# Mutating a minibinder against a Brachybacterium phage tail protein

The starting design is an 80-residue, three-helix minibinder that lies against a phage tail protein from Brachybacterium. All structures and changes in binding described here are computed, not measured.

Target sequence: MPNAIPATPADGNVKVVIATAVAGDIPTLAELTAAVDISCYLTADGFAYAVEQAAITDERLCSTETFNLPGRKTTTLALTGIDNTNSPLEDEYNEMADTLTEGAQRYAVYRSGLPYDAPFAAGQKVRVIPFLTGVKTEIAPEANSVLRSTWATFPNGPSQLVTLAA

Starting binder sequence: SNDDEELDEYVRQILEQILRNLERMLRRIRRRGSSLDKERYDRLYRVWMELFARNASRASEEVQRLFRETEDLLYEIRRY

The predicted pose of the binder on its target:
């Protein structure tokens, strides 16, 4: 297979933490170390992040062509994960639900391409998504599955790809 | 001043997160028989030490209490 480009599998190679405080544009390693790691709470498709960008249509009387300019960006994020509220596990294994307090300002910090259990380090690239936490909705219980909830979010700042510093 | 209050609140938020992480770590050890995650413990302890060295002398009474409370947990967990 001489033309194949090697690729990194997605499974096991995504890390997500929720921070309560990020002072600048680039999270510090201290802020990330103190953050709540939700990677193992999230369902396989539970980090539902998208950015859509509108096109501005540029049609001019002097031109027979339609041109497009980049327009407004809209970030969406929904979080789905294990929710052990009221369970005997709640005191030890419910930090995702505990940190996603309705109305609170939070920061999702997302890394792909390294194992989920590898710590954050300088030189790694991360996506930072500031958001206000929205309502929790419990997912209807299903046979042979675990209890889960989905949290709405309201992104309220730029979604930025940054490189972690030393 | 206002800058001192903003820094104090920032430090409070980080310490409160560290405290919650340590409390969960201890509960998992005591109630579930988990082994100590030494790498995570060491990283949390280093963050605590850096915050303490930079901020403790100027910290509010509340933040100084959080430093002591988290220190007590750090030493309690280390014994396991």
């Amino acid at each position: 297979m001489p033309n194949a480009i090697p690729a990194t599998p997605a499974d096991g190679n995504v890390k997500v933490v929720i921070a309560t405080a990020v002072a600048g544009d680039i999270p510090t390693l201290a802020e990330l170390t103190a953050a709540v790691d939700i990677s193992c709470y999230l369902t396989a498709d539970g980090f539902a992040y998208a950015v859509e960008q509108a096109a501005i249509t540029d049609e001019r009387l002097c031109s027979t062509e339609t041109f497009n300019l980049p327009g407004r960006k809209t970030t969406t994020l929904a979080l789905t994960g294990i929710d052990n509220t009221n369970s005997p596990l709640e005191d030890e294994y419910n930090e995702m639900a505990d940190t996603l307090t309705e109305g609170a300002q939070r920061y999702a910090v997302y890394r792909s391409g390294l194992p989920y259990d590898a710590p954050f380090a300088a030189g790694q690239k991360v996506r930072v998504i500031p958001f206000l936490t929205g309502v929790k909705t419990e997912i209807a219980p299903e046979a042979n599955s675990v209890l889960r909830s989905t949290w709405a979010t309201f992104p309220n700042g730029p979604s930025q790809l940054v490189t972690l510093a030393a | 001043s206002n800058d001192d209050e903003e820094l104090d609140e920032y430090v409070r938020q980080i310490l409160e997160q560290i405290l919650r992480n340590l409390e969960r770590m201890l509960r998992r050890i005591r109630r579930r028989g988990s082994s100590l995650d030494k790498e995570r413990y060491d990283r949390l302890y280093r963050v605590w030490m850096e915050l303490f060295a930079r901020n403790a002398s100027r910290a509010s009474e509340e933040v100084q209490r959080l430093f002591r409370e988290t220190e007590d947990l750090l030493y309690e967990i280390r014994r396991y």

Helix 1 of the binder makes most of the contacts. Its Y10, Q13, I14, Q17 and N21 cover a target patch that includes T20, A21, A23, E31 and A34. Further along, binder R24, R27, R28, R31 and R32 face an acidic stretch formed by target D91, E92, E95 and D98. From helix 2, binder L44 and V47 rest on target T33, with V47 also touching A30, while binder R43 lies against target P119.

Each step makes one mutation in the parent, meaning the best design so far.

## 1. Q64K

Relative to the parent, Q64K is predicted to leave complex formation about the same. Binder position 64 is in helix 3, where neither glutamine nor lysine keeps a steady contact with the target. The added charge has no evident partner, and the parent stays.

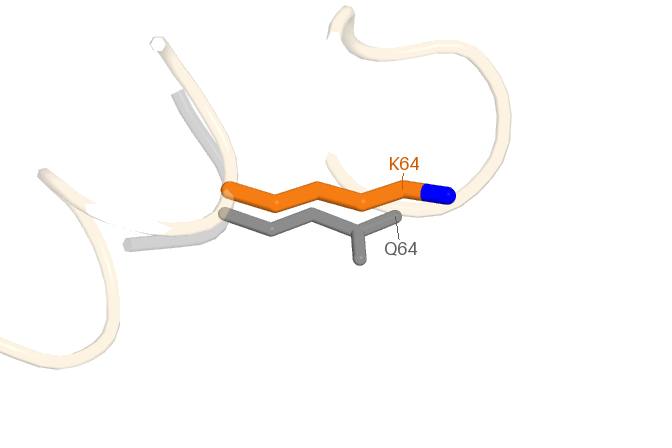
Binder mutation Q64K, with the old side chain in gray and the new one in orange; target residues, blue in these close-ups, are too distant to appear here. Only one of the repeated predictions is pictured each time, with dashes for its possible hydrogen bonds; only those that persist from model to model count as bonds in the text.

## 2. V47L

Checked in silico, V47L looks like a downgrade. Valine in helix 2 sits against target A30 and T33, and leucine keeps both contacts while also reaching A34. The extra contact does not explain the loss, but a longer side chain may fit poorly so close to the target helix. V47 is kept.

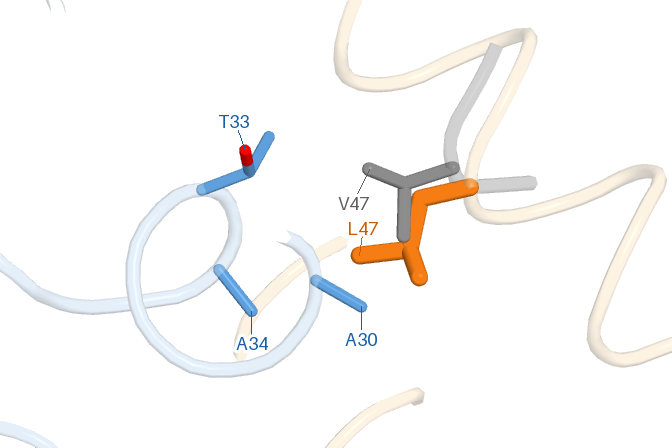
Binder mutation V47L beside target A30, T33 and A34.

## 3. Y10N

Y10N is classed as neutral for predicted affinity. The helix 1 tyrosine rests on target A21, A23 and E31 and hydrogen-bonds to E31. Asparagine retains only the A23 contact and the hydrogen bond, while binder R31 gains a contact with target D91. The aromatic ring therefore seems dispensable, at least while the bond to E31 survives. The parent is unchanged.

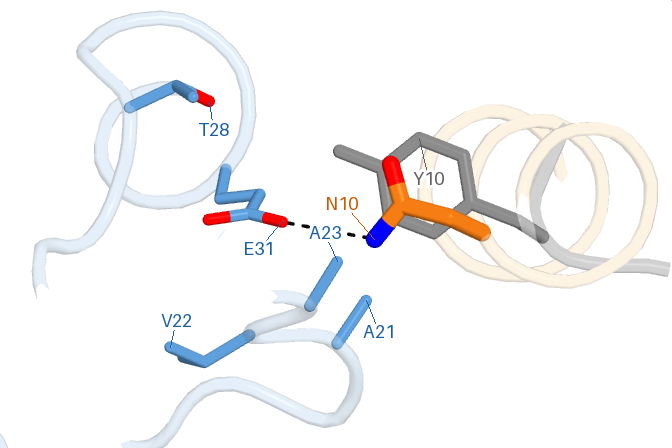
Binder mutation Y10N with target A21, V22, A23, T28 and E31.

## 4. V47M

The V47M variant is predicted to engage the target far less strongly than the parent. Valine lies on target A30 and T33, but with methionine the complex cannot be modelled with confidence, so the new contacts are unknown. Together with V47L, this suggests that the site has little room for a longer side chain. The mutation is dropped.

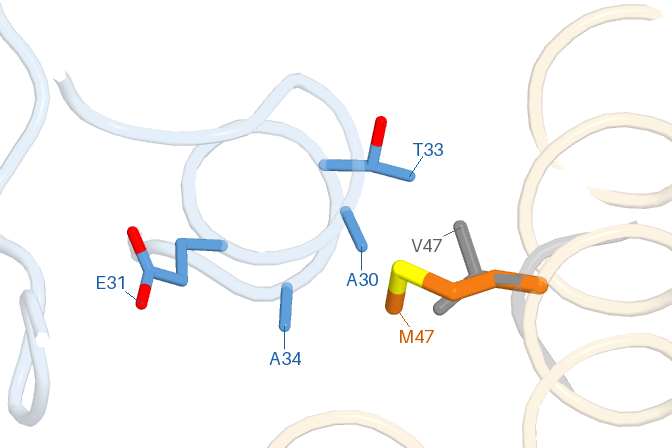
Binder mutation V47M near target A30, E31, T33 and A34.

## 5. R28S

With R28S in place, the parent is expected to be the better binder by a wide margin. This helix 1 arginine forms a salt bridge with target E95, hydrogen-bonds to the E92 backbone and lies against E92 and Y93. Serine only grazes E92. Binder R31 also loses its salt bridge to target E92, and binder R32 its hydrogen bond to the target P88 backbone. The long, positive side chain appears to anchor its neighbors on the acidic patch, and R28 stays.

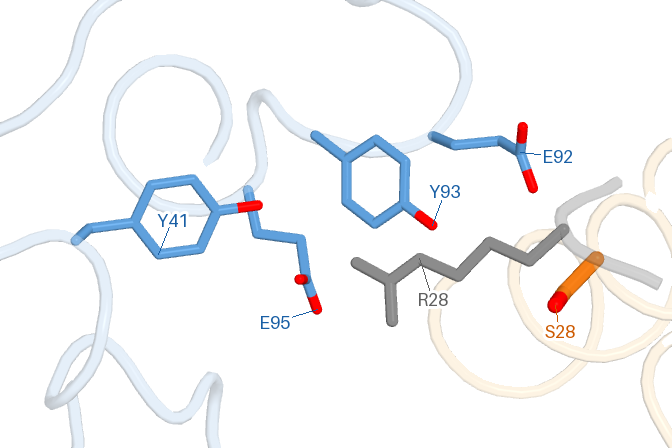
Binder mutation R28S with target Y41, E92, Y93 and E95.

## 6. N21Q

Compared with the parent, N21Q is predicted to favor complex formation. Asparagine in helix 1 hydrogen-bonds to the backbone of target A34. Glutamine, one carbon longer, bonds to the backbones of both A34 and A35, and binder Q17 gains a bond to the target I18 backbone. The added reach plausibly outweighs two losses: binder I14's packing on target E31 and binder R24's salt bridge to target E95. N21Q joins the parent.

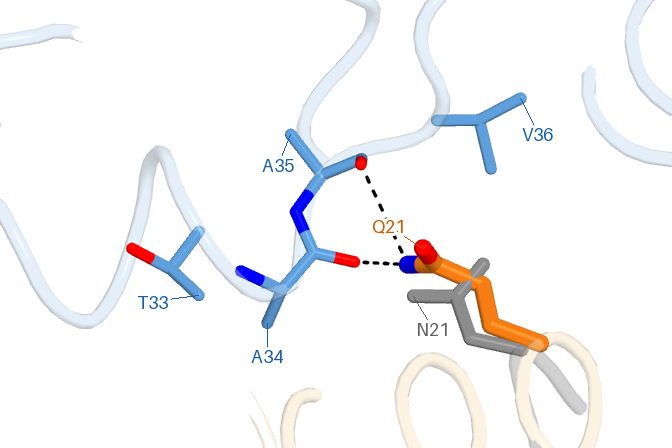
Binder mutation N21Q beside target T33, A34, A35 and V36.

## 7. E23Q

In silico, E23Q looks like a wash. Binder position 23 belongs to helix 1, but neither residue there contacts the target steadily. Removing a negative charge near the arginines brings no clear benefit, so E23 remains.

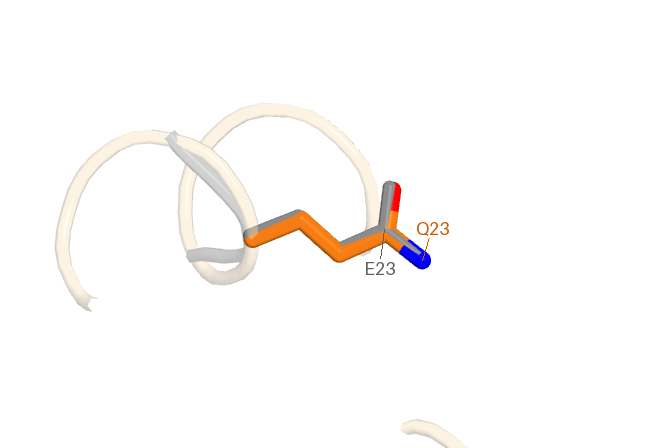
Binder mutation E23Q, with no target residue near enough to draw.

## 8. Y75M

The prediction puts Y75M in the affinity-neutral class. Tyrosine and methionine both lack lasting target contacts at this helix 3 position, which probably explains why the exchange matters so little. The parent keeps Y75.

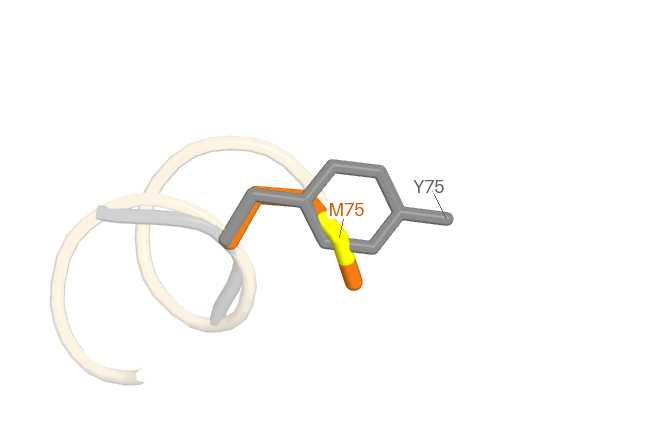
Binder mutation Y75M, with no target residue in range.

## 9. Q17R

The Q17R variant is modelled as binding much more weakly than the parent. Glutamine in helix 1 hydrogen-bonds to target T20 and the I18 backbone, and rests on T20 and A34. Arginine keeps the packing, loses both bonds and brings a positive charge close to target R106.

Nearby, binder I14 gains contacts with target E31 and A34, and binder Q21 bonds to the T33 backbone, but binder Y10 and Q13 lose contact with target A23 and A21, respectively. Lost hydrogen bonds and charge repulsion may both contribute. Q17 is retained.

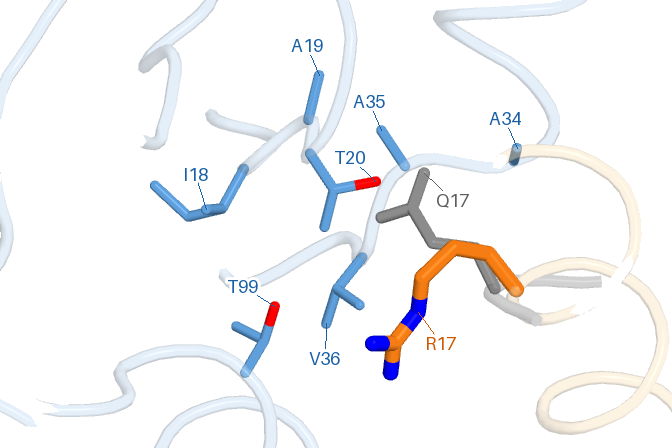
Binder mutation Q17R among target I18, A19, T20, A34, A35, V36 and T99.

## 10. Y10R

Making Y10R is expected to leave the parent far ahead as a binder. Arginine keeps the contact with target A23 and hydrogen-bonds to the V22 backbone, but gives up tyrosine's contacts with A21 and E31. Despite the opposite charges, no salt bridge to E31 forms. Since the tolerated asparagine kept the E31 hydrogen bond, losing that bond may be the important difference. Y10 stays.

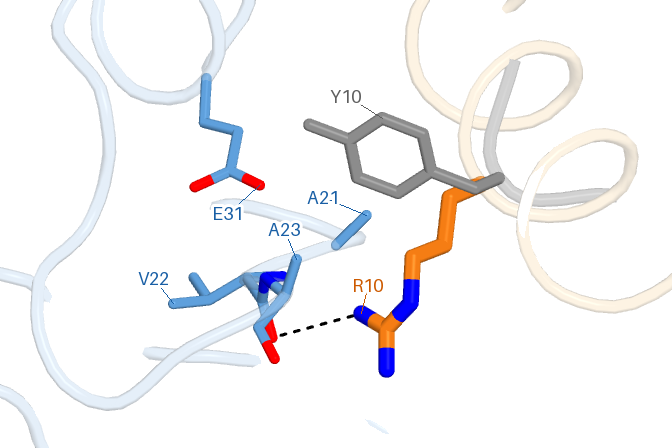
Binder mutation Y10R with target A21, V22, A23 and E31.

## 11. Q17E

Relative to the parent, Q17E is predicted to strongly disfavor complex formation. Glutamate touches target A34 and V36 but loses the I18 backbone bond and all contact with T20. Binder I14 gains packing on target E31 and A34, apparently without compensating. Glutamate is about the size of glutamine, but it is charged and normally cannot donate a hydrogen bond. With both charges faring badly, the site seems to prefer a neutral amide, and Q17 is kept.

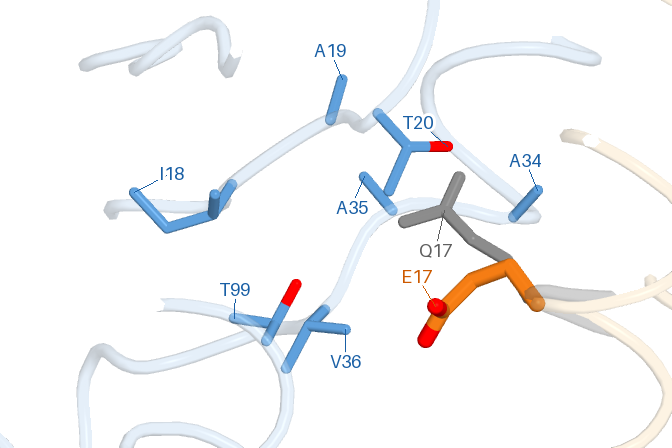
Binder mutation Q17E among target I18, A19, T20, A34, A35, V36 and T99.

## 12. Q13L

Computationally, Q13L comes out about even with the parent. Glutamine in helix 1 touches target A21. Leucine lies against both T20 and A21, and a backbone hydrogen bond to T20 appears. These additions bring no clear predicted gain, for reasons the contacts do not reveal. The mutation is not carried forward.

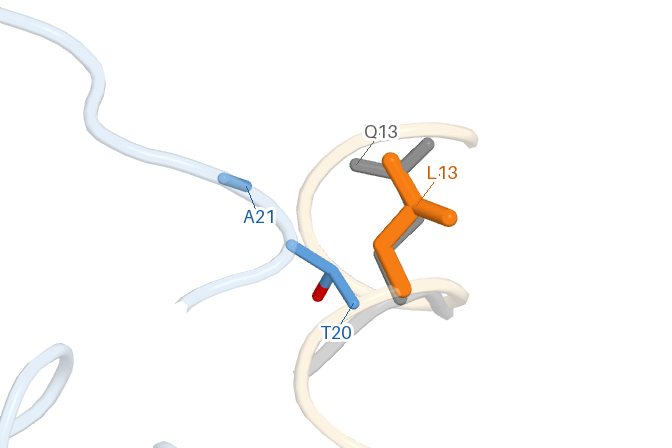
Binder mutation Q13L beside target T20 and A21.

## 13. S34E

S34E is classed as affinity-enhancing in the prediction. Binder position 34 lies in the loop after helix 1, where serine only brushes target Y93. Glutamate lies against Y93 and hydrogen-bonds to it. Its length and its carboxylate, a good partner for a tyrosine hydroxyl, likely account for the gain, even beside an acidic patch. S34E joins N21Q in the parent.

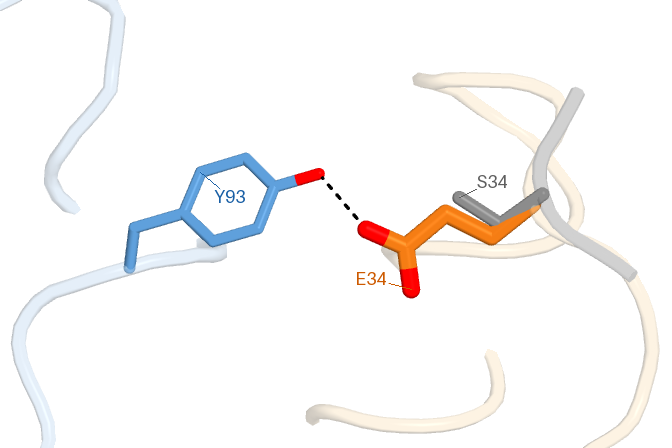
Binder mutation S34E next to target Y93.

## 14. Q21I

The Q21I variant is predicted to engage the target about as strongly as the parent. Isoleucine trades the hydrogen bonds to the target A34 and A35 backbones for packing on A34, which binder I14 now also contacts. Binder Q13 loses its contact with target A21, and binder Q17 its bonds to target I18 and T20.

Nonpolar packing may offset these losses, so hydrogen bonding does not seem to be the only way to use position 21. The result also cautions against blaming the Q17R and Q17E outcomes on lost bonds alone. Q21 stays.

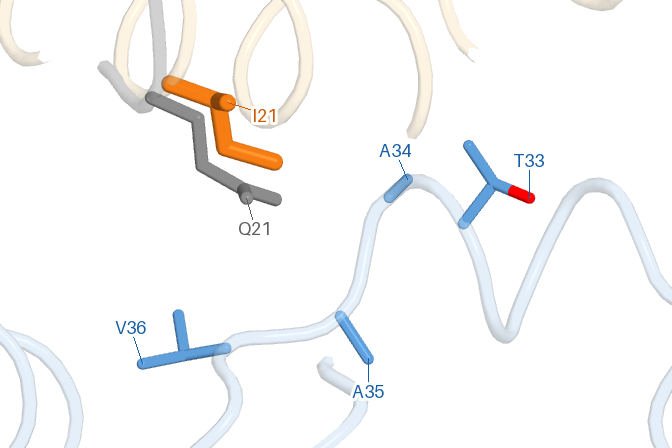
Binder mutation Q21I beside target T33, A34, A35 and V36.

## 15. I14M

With I14M, the design is expected to outperform the parent. Isoleucine in helix 1 only skims target A21, E31 and A34, whereas methionine settles against all three and A30. Its longer, flexible side chain probably fills space that isoleucine leaves open. Binder Q17 exchanges its bond to the target I18 backbone for one to the T20 backbone, and binder Q13 loses contact with target A21. I14M is carried forward.

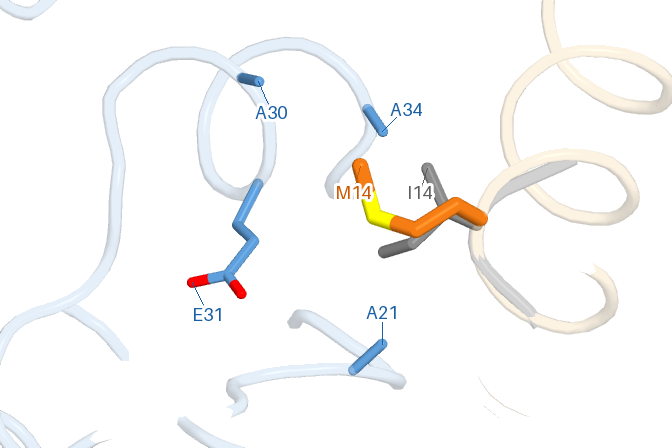
Binder mutation I14M with target A21, A30, E31 and A34.

## The final design

The best design combines I14M, N21Q and S34E. It is predicted to bind far better than the starting design, and its interface is modelled with confidence.

Final binder sequence: SNDDEELDEYVRQMLEQILRQLERMLRRIRRRGESLDKERYDRLYRVWMELFARNASRASEEVQRLFRETEDLLYEIRRY

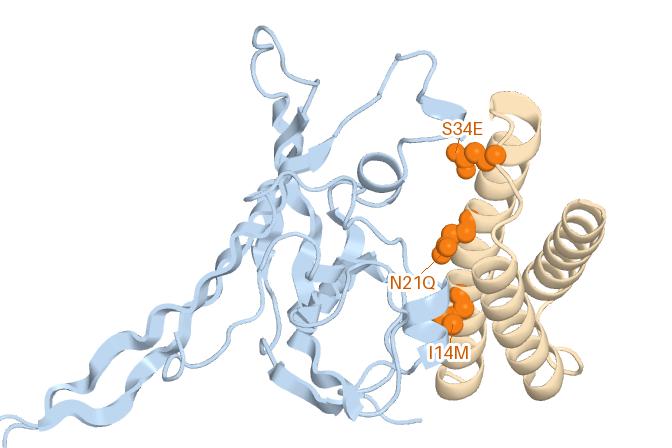
The whole final complex, with the target in pale blue, the binder in pale orange and the side chains that differ from the start as orange spheres.

## What this target wants from a binder

The predictions favor an interface carried by helix 1. On the alanine-rich target patch, they favor methionine at binder position 14, neutral glutamine at 17, and glutamine or isoleucine at 21. Position 10 accepts tyrosine or asparagine, both of which hydrogen-bond to target E31.

At the acidic patch, they favor arginine at binder position 28 and a loop glutamate at 34 that reaches target Y93. Binder R24, R27, R31 and R32 also contact this patch, although their individual contributions are untested. In helix 2, compact valine is preferred at 47.

The changes predicted to hurt are longer side chains at binder position 47, either charge at 17, arginine at 10 and shortening R28 to serine. The substitutions tried at 13, 23, 64 and 75 make little predicted difference.